# Substitutions in a minibinder against YunG

A tryptophan on a strand of YunG, a protein from Sphingomonadales, lies at the site considered here, among hydrophobic side chains bordered by charged and polar ones. The binder is a helical protein of 80 residues. No design has been made or assayed, and all structures and binding effects are computed predictions.

Target sequence, possibly one domain of YunG: MSFSDPIALYHAVKRSWSDETIPGSFDPANPCFNQCAVTALAVHHHFGGDIVKTATKGGTHFYNRIDGRYWDLATDQFDEPIPYDNQPTSTDEAHEHATRAQLEVLLRNIDANR

Starting binder: SEEEEFEALMEQYKDLKTAAKIMANALAQVNPELGKKFRKLYEEMKETEKKLTSIEQVKGALVKYRKRYNGLQAEVEAAN

Helix 1 of the binder supplies most of the interface. Its A19, I22, M23 and A26 cover a patch formed by target I7, Y10, W71 and L73, while T18, K21 and N25 make hydrogen bonds around target T75 and D76. Binder E11 and D15 pair with target K14, and the terminal N80 hydrogen-bonds to target R69. Each candidate is built on the current lead, initially this design, and compared with it.

## Helix 3 and the middle of helix 1

The first candidate, I55P, leaves predicted binding essentially unchanged. Binder position 55, in helix 3, makes no steady contact with the target as either residue, which probably explains the indifference. The substitution is not kept.

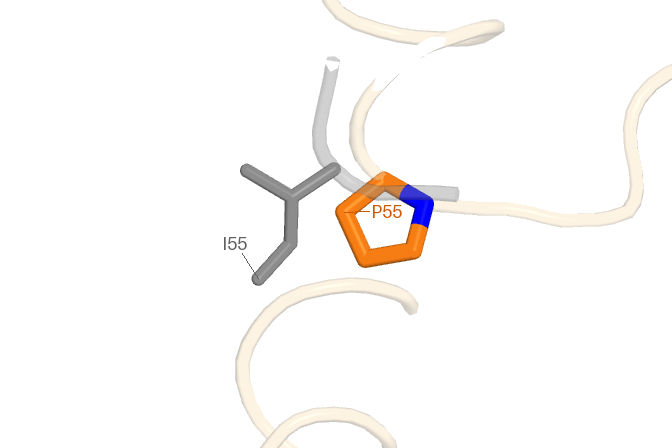
Binder substitution I55P, with the old side chain gray and the new one orange; target residues, blue in close-ups, are too distant to be drawn here. Here and below, any dashes link polar atoms that lie close in one sampled model; the text counts only contacts that most of the models share.

With I22F+N80A, predicted affinity is far lower. In the current lead, I22 nestles against target I7, Y10, W71 and L73, and N80 bonds to R69. Phenylalanine may crowd the patch, and alanine has no side-chain hydrogen-bonding group, but the candidate cannot be placed reliably on the target and neither substitution can be singled out.

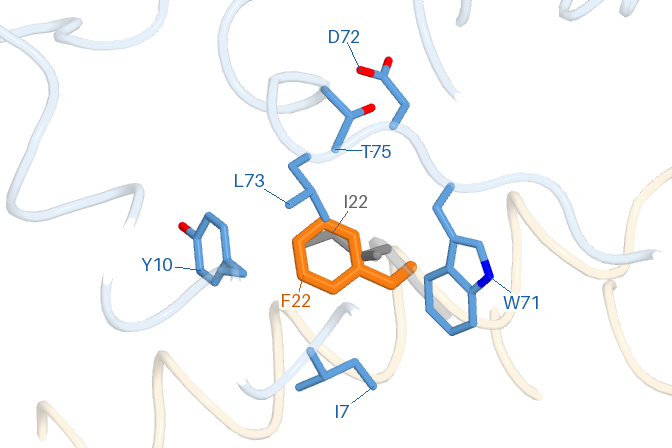
I22F beside target I7, Y10, W71 and L73.

K21T reduces predicted binding. The binder's lysine lies along target T75 and hydrogen-bonds to the backbone of T75 and F78, whereas threonine only grazes T75. It is presumably too short to reach those backbone carbonyls.

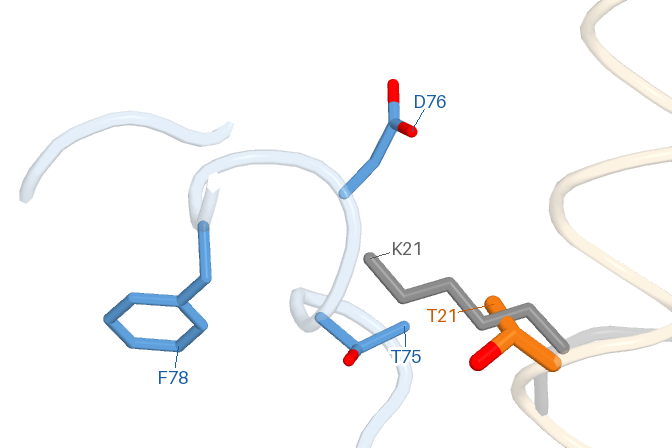
K21T with target T75, D76 and F78.

K21Q+N80W is predicted to destabilize the complex greatly. Glutamine still rests on target T75 but lacks the lysine's backbone bonds, and tryptophan lies against target D67 and R69 without the asparagine's hydrogen bond. Packing replaces polar bonding at both positions, and either could account for the loss.

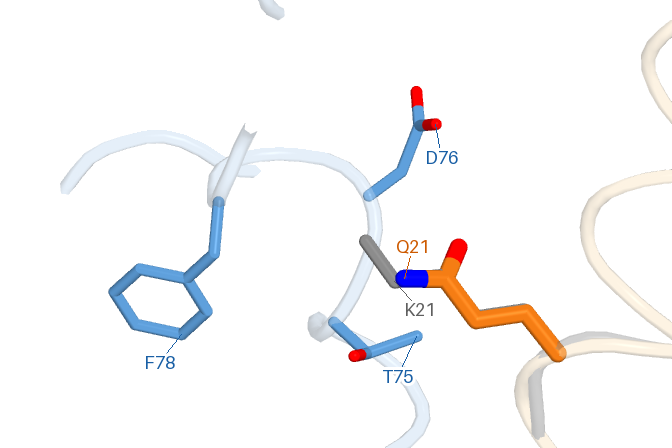
K21Q near target T75, D76 and F78.

Predicted affinity is also much lower for K21Y+A26Q, which yields no dependable binding geometry. Tyrosine removes the amino group that bonds to the target backbone. Glutamine adds bulk where binder A26 touches target W71 and makes a backbone-to-backbone hydrogen bond with Y70. Both are plausible causes, and the current lead remains the starting design.

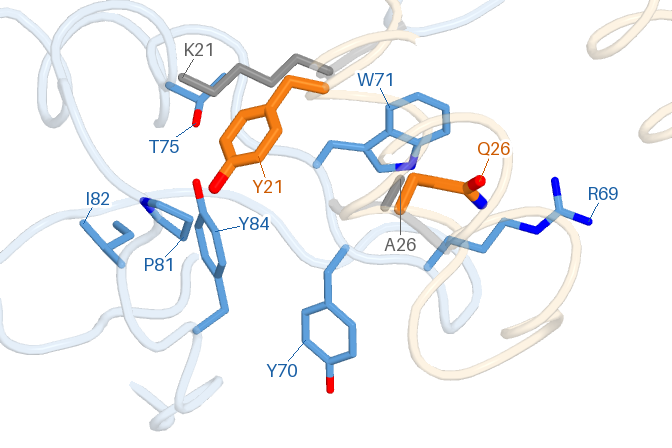
K21Y+A26Q amid target residues including Y70, W71, T75 and Y84.

## Around target K14 and R69

For E11D, predicted binding is about the same. The shorter acid gives up the salt bridge to target K14 and only brushes that lysine, suggesting that this peripheral ion pair contributes little. The binder keeps E11.

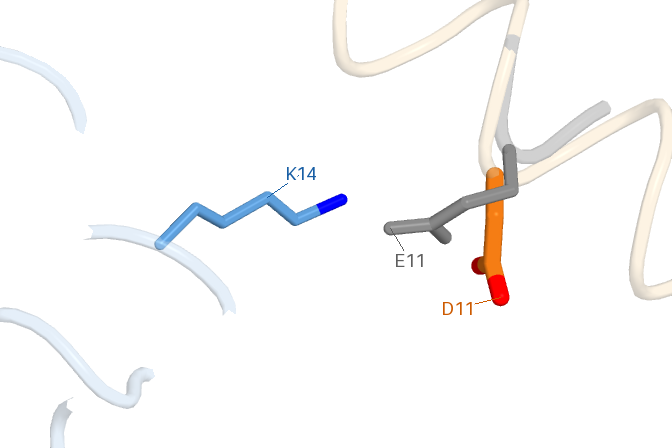
E11D next to target K14.

D15Y+V76E improves predicted binding. Binder D15 forms a salt bridge with target K14, whereas tyrosine spreads across Y10, H11 and K14 and hydrogen-bonds to the H11 backbone. In helix 3, V76 scarcely reaches target R69, but glutamate forms a salt bridge with it. Broader packing and the new charge pair could both help, though this comparison cannot separate them. The candidate becomes the current lead.

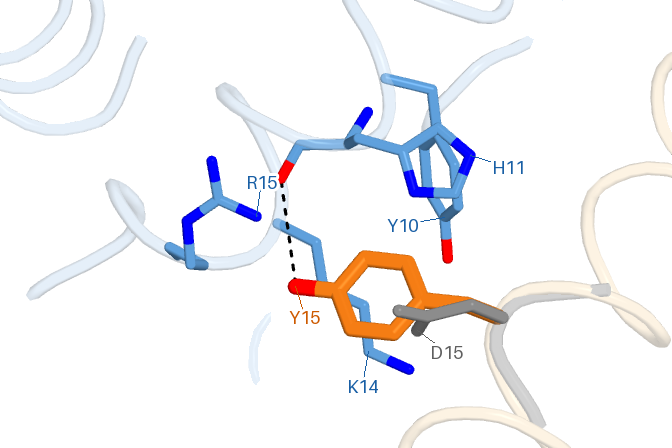
D15Y against target Y10, H11, K14 and R15.

A26P+N80M is predicted to be strongly destabilizing. Proline touches target Y70 as well as W71, but it lacks a backbone NH and tends to distort helices. Methionine rests on target R69 without the asparagine's hydrogen bond. The bond from binder T18 to target D76 also disappears, perhaps because helix 1 shifts, and the share of each substitution is unknown.

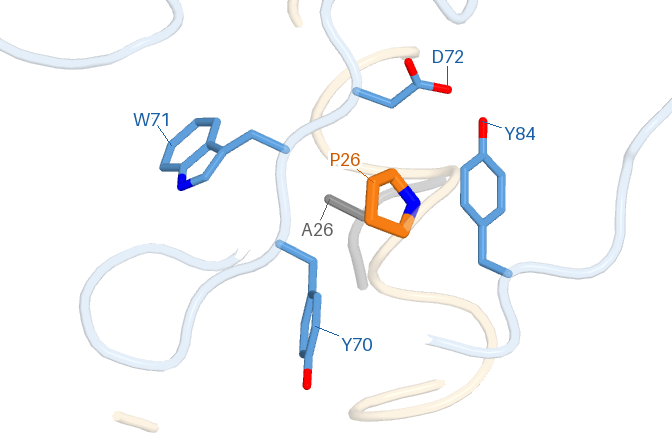
A26P near target Y70, W71, D72 and Y84, with the old binder laid onto the new pose.

Introduced alone, N80Y lowers predicted affinity. Tyrosine lies against target R69 but does not reproduce the hydrogen bond. The end of the binder thus appears better served by a small polar amide than by a ring, which may explain part of the losses in the paired substitutions that remove N80.

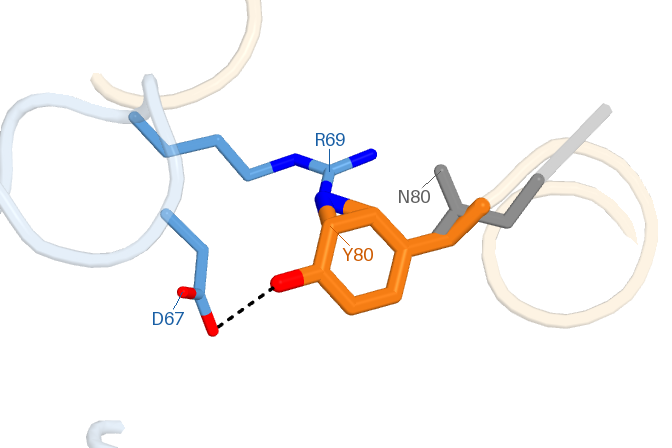
N80Y beside target D67 and R69.

With E76W, predicted binding is sharply reduced. The binder's salt bridge to target R69 gives way to simple packing. Although tryptophan can stack on arginine, a complementary charge seems much more valuable here, and the large ring may also be hard to accommodate. E76 stays.

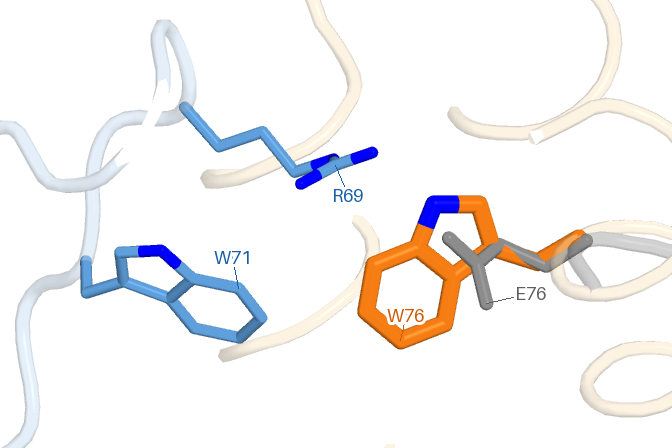
E76W with target R69 and W71.

## The face of helix 1 and its flanks

I22V gives a far lower predicted affinity. Valine retains the contacts with target I7 and W71 but loses Y10 and L73, and a new hydrogen bond from binder K21 to target T75 does not compensate. Since valine is just one carbon smaller, the patch appears to demand a close fit.

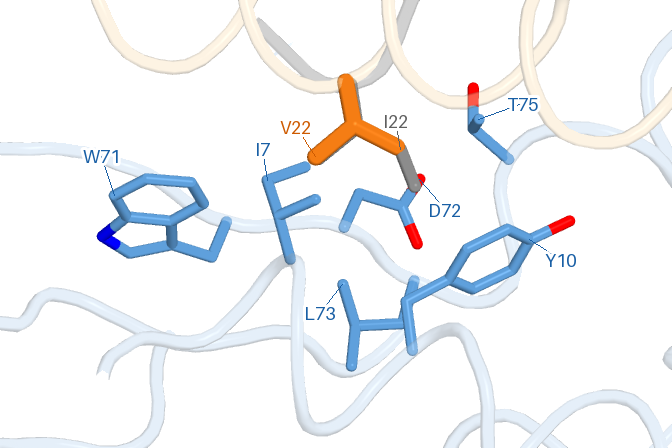
I22V among target I7, Y10, W71 and L73.

L27F is predicted to destabilize the complex. Leucine and phenylalanine at this binder position both lean on target R69, so the contacts do not explain the difference.

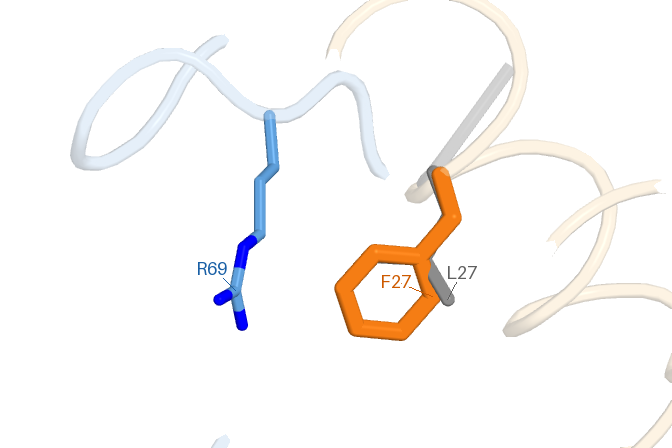
L27F alongside target R69.

Predicted binding is greatly reduced by K14Y in the binder. The original lysine only skims the target's own K14, and tyrosine finds no steady partner. The hydrogen bond between binder T18, one helical turn away, and target D76 is lost, so the effect may be indirect.

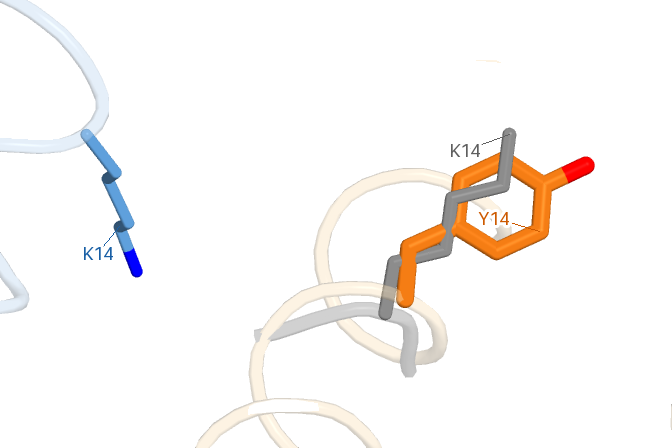
Binder K14Y near target K14.

A19I is predicted to stabilize the complex. Alanine touches only target I7, while isoleucine reaches Y10 too, probably filling spare room beside the hydrophobic patch. Farther along the helix, binder Q29 now meets target Y70 and V30 meets G68, consistent with a small adjustment in how the helix sits. This candidate takes over as the current lead.

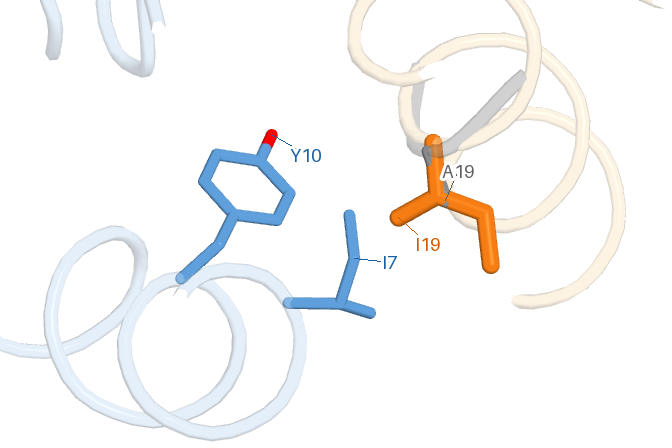
A19I against target I7 and Y10.

## The start of helix 1 and the end of helix 3

For E7A+E76V, predicted affinity is lower. Binder position 7 has no lasting target contact before or after, whereas valine at 76 loses the salt bridge and hardly reaches target R69. The contacts made by binder Q29 and V30 vanish as well. The missing charge pair is the likelier cause, but the substitutions arrive together.

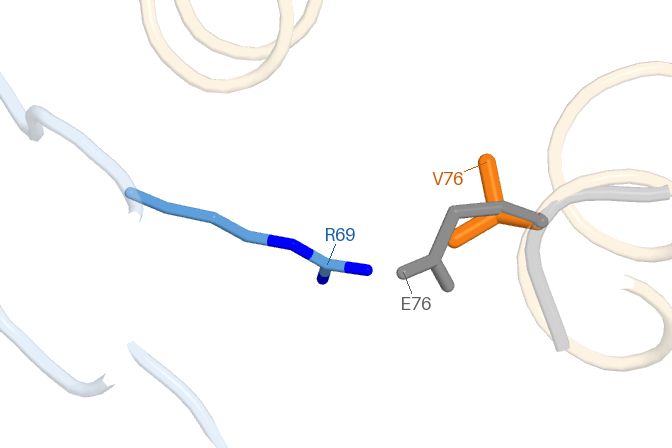
E76V, from the paired substitution, with target R69.

E76V by itself also reduces predicted binding, again replacing the salt bridge to target R69 with a glancing contact. This isolates the value of the binder's glutamate and indicates that V76E contributes to the gain from D15Y+V76E. The separate effect of D15Y remains unknown.

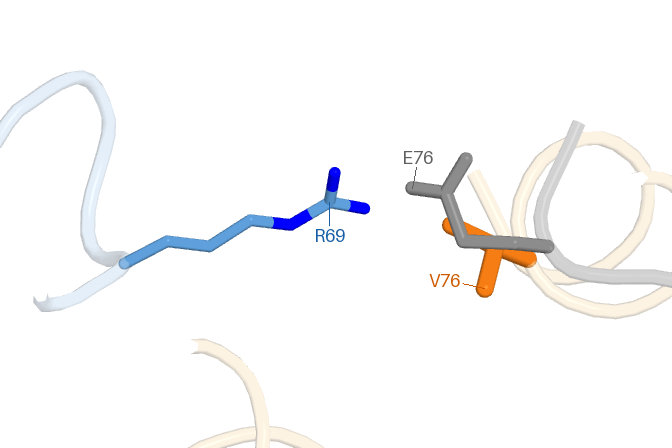
The single substitution E76V beside target R69.

## The whole interface

The best design carries D15Y+A19I+V76E. Its predicted binding is greatly improved over the start, and its interface is modelled with confidence.

Final binder: SEEEEFEALMEQYKYLKTIAKIMANALAQVNPELGKKFRKLYEEMKETEKKLTSIEQVKGALVKYRKRYNGLQAEEEAAN

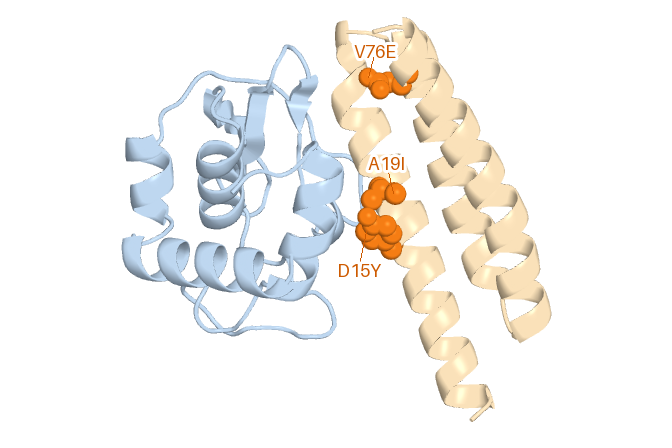
The final complex, with the target pale blue, the binder pale orange and side chains that differ from the start as orange spheres.

The predictions favor closely fitted aliphatic side chains over target I7, Y10, W71 and L73, notably isoleucine at binder positions 19 and 22. Binder M23 and A26 complete this surface, and Y15 extends it toward target H11 and K14, although none of these three is varied alone. Around the patch, they favor a long lysine at binder 21 for the backbone of target T75 and F78, and glutamate at 76 with asparagine at 80 for target R69. Binder T18 and N25 add hydrogen bonds to target D76, T75 and Y84.

The changes to avoid, on these predictions, are shortening binder residue 21 or 22, removing the charge at 76, and placing the aromatic rings tried at 14, 27, 76 or 80. Glutamine and proline at 26 are suspect, though they appear only in pairs. In this series, packing against target R69 never makes up for a lost hydrogen bond or salt bridge to it.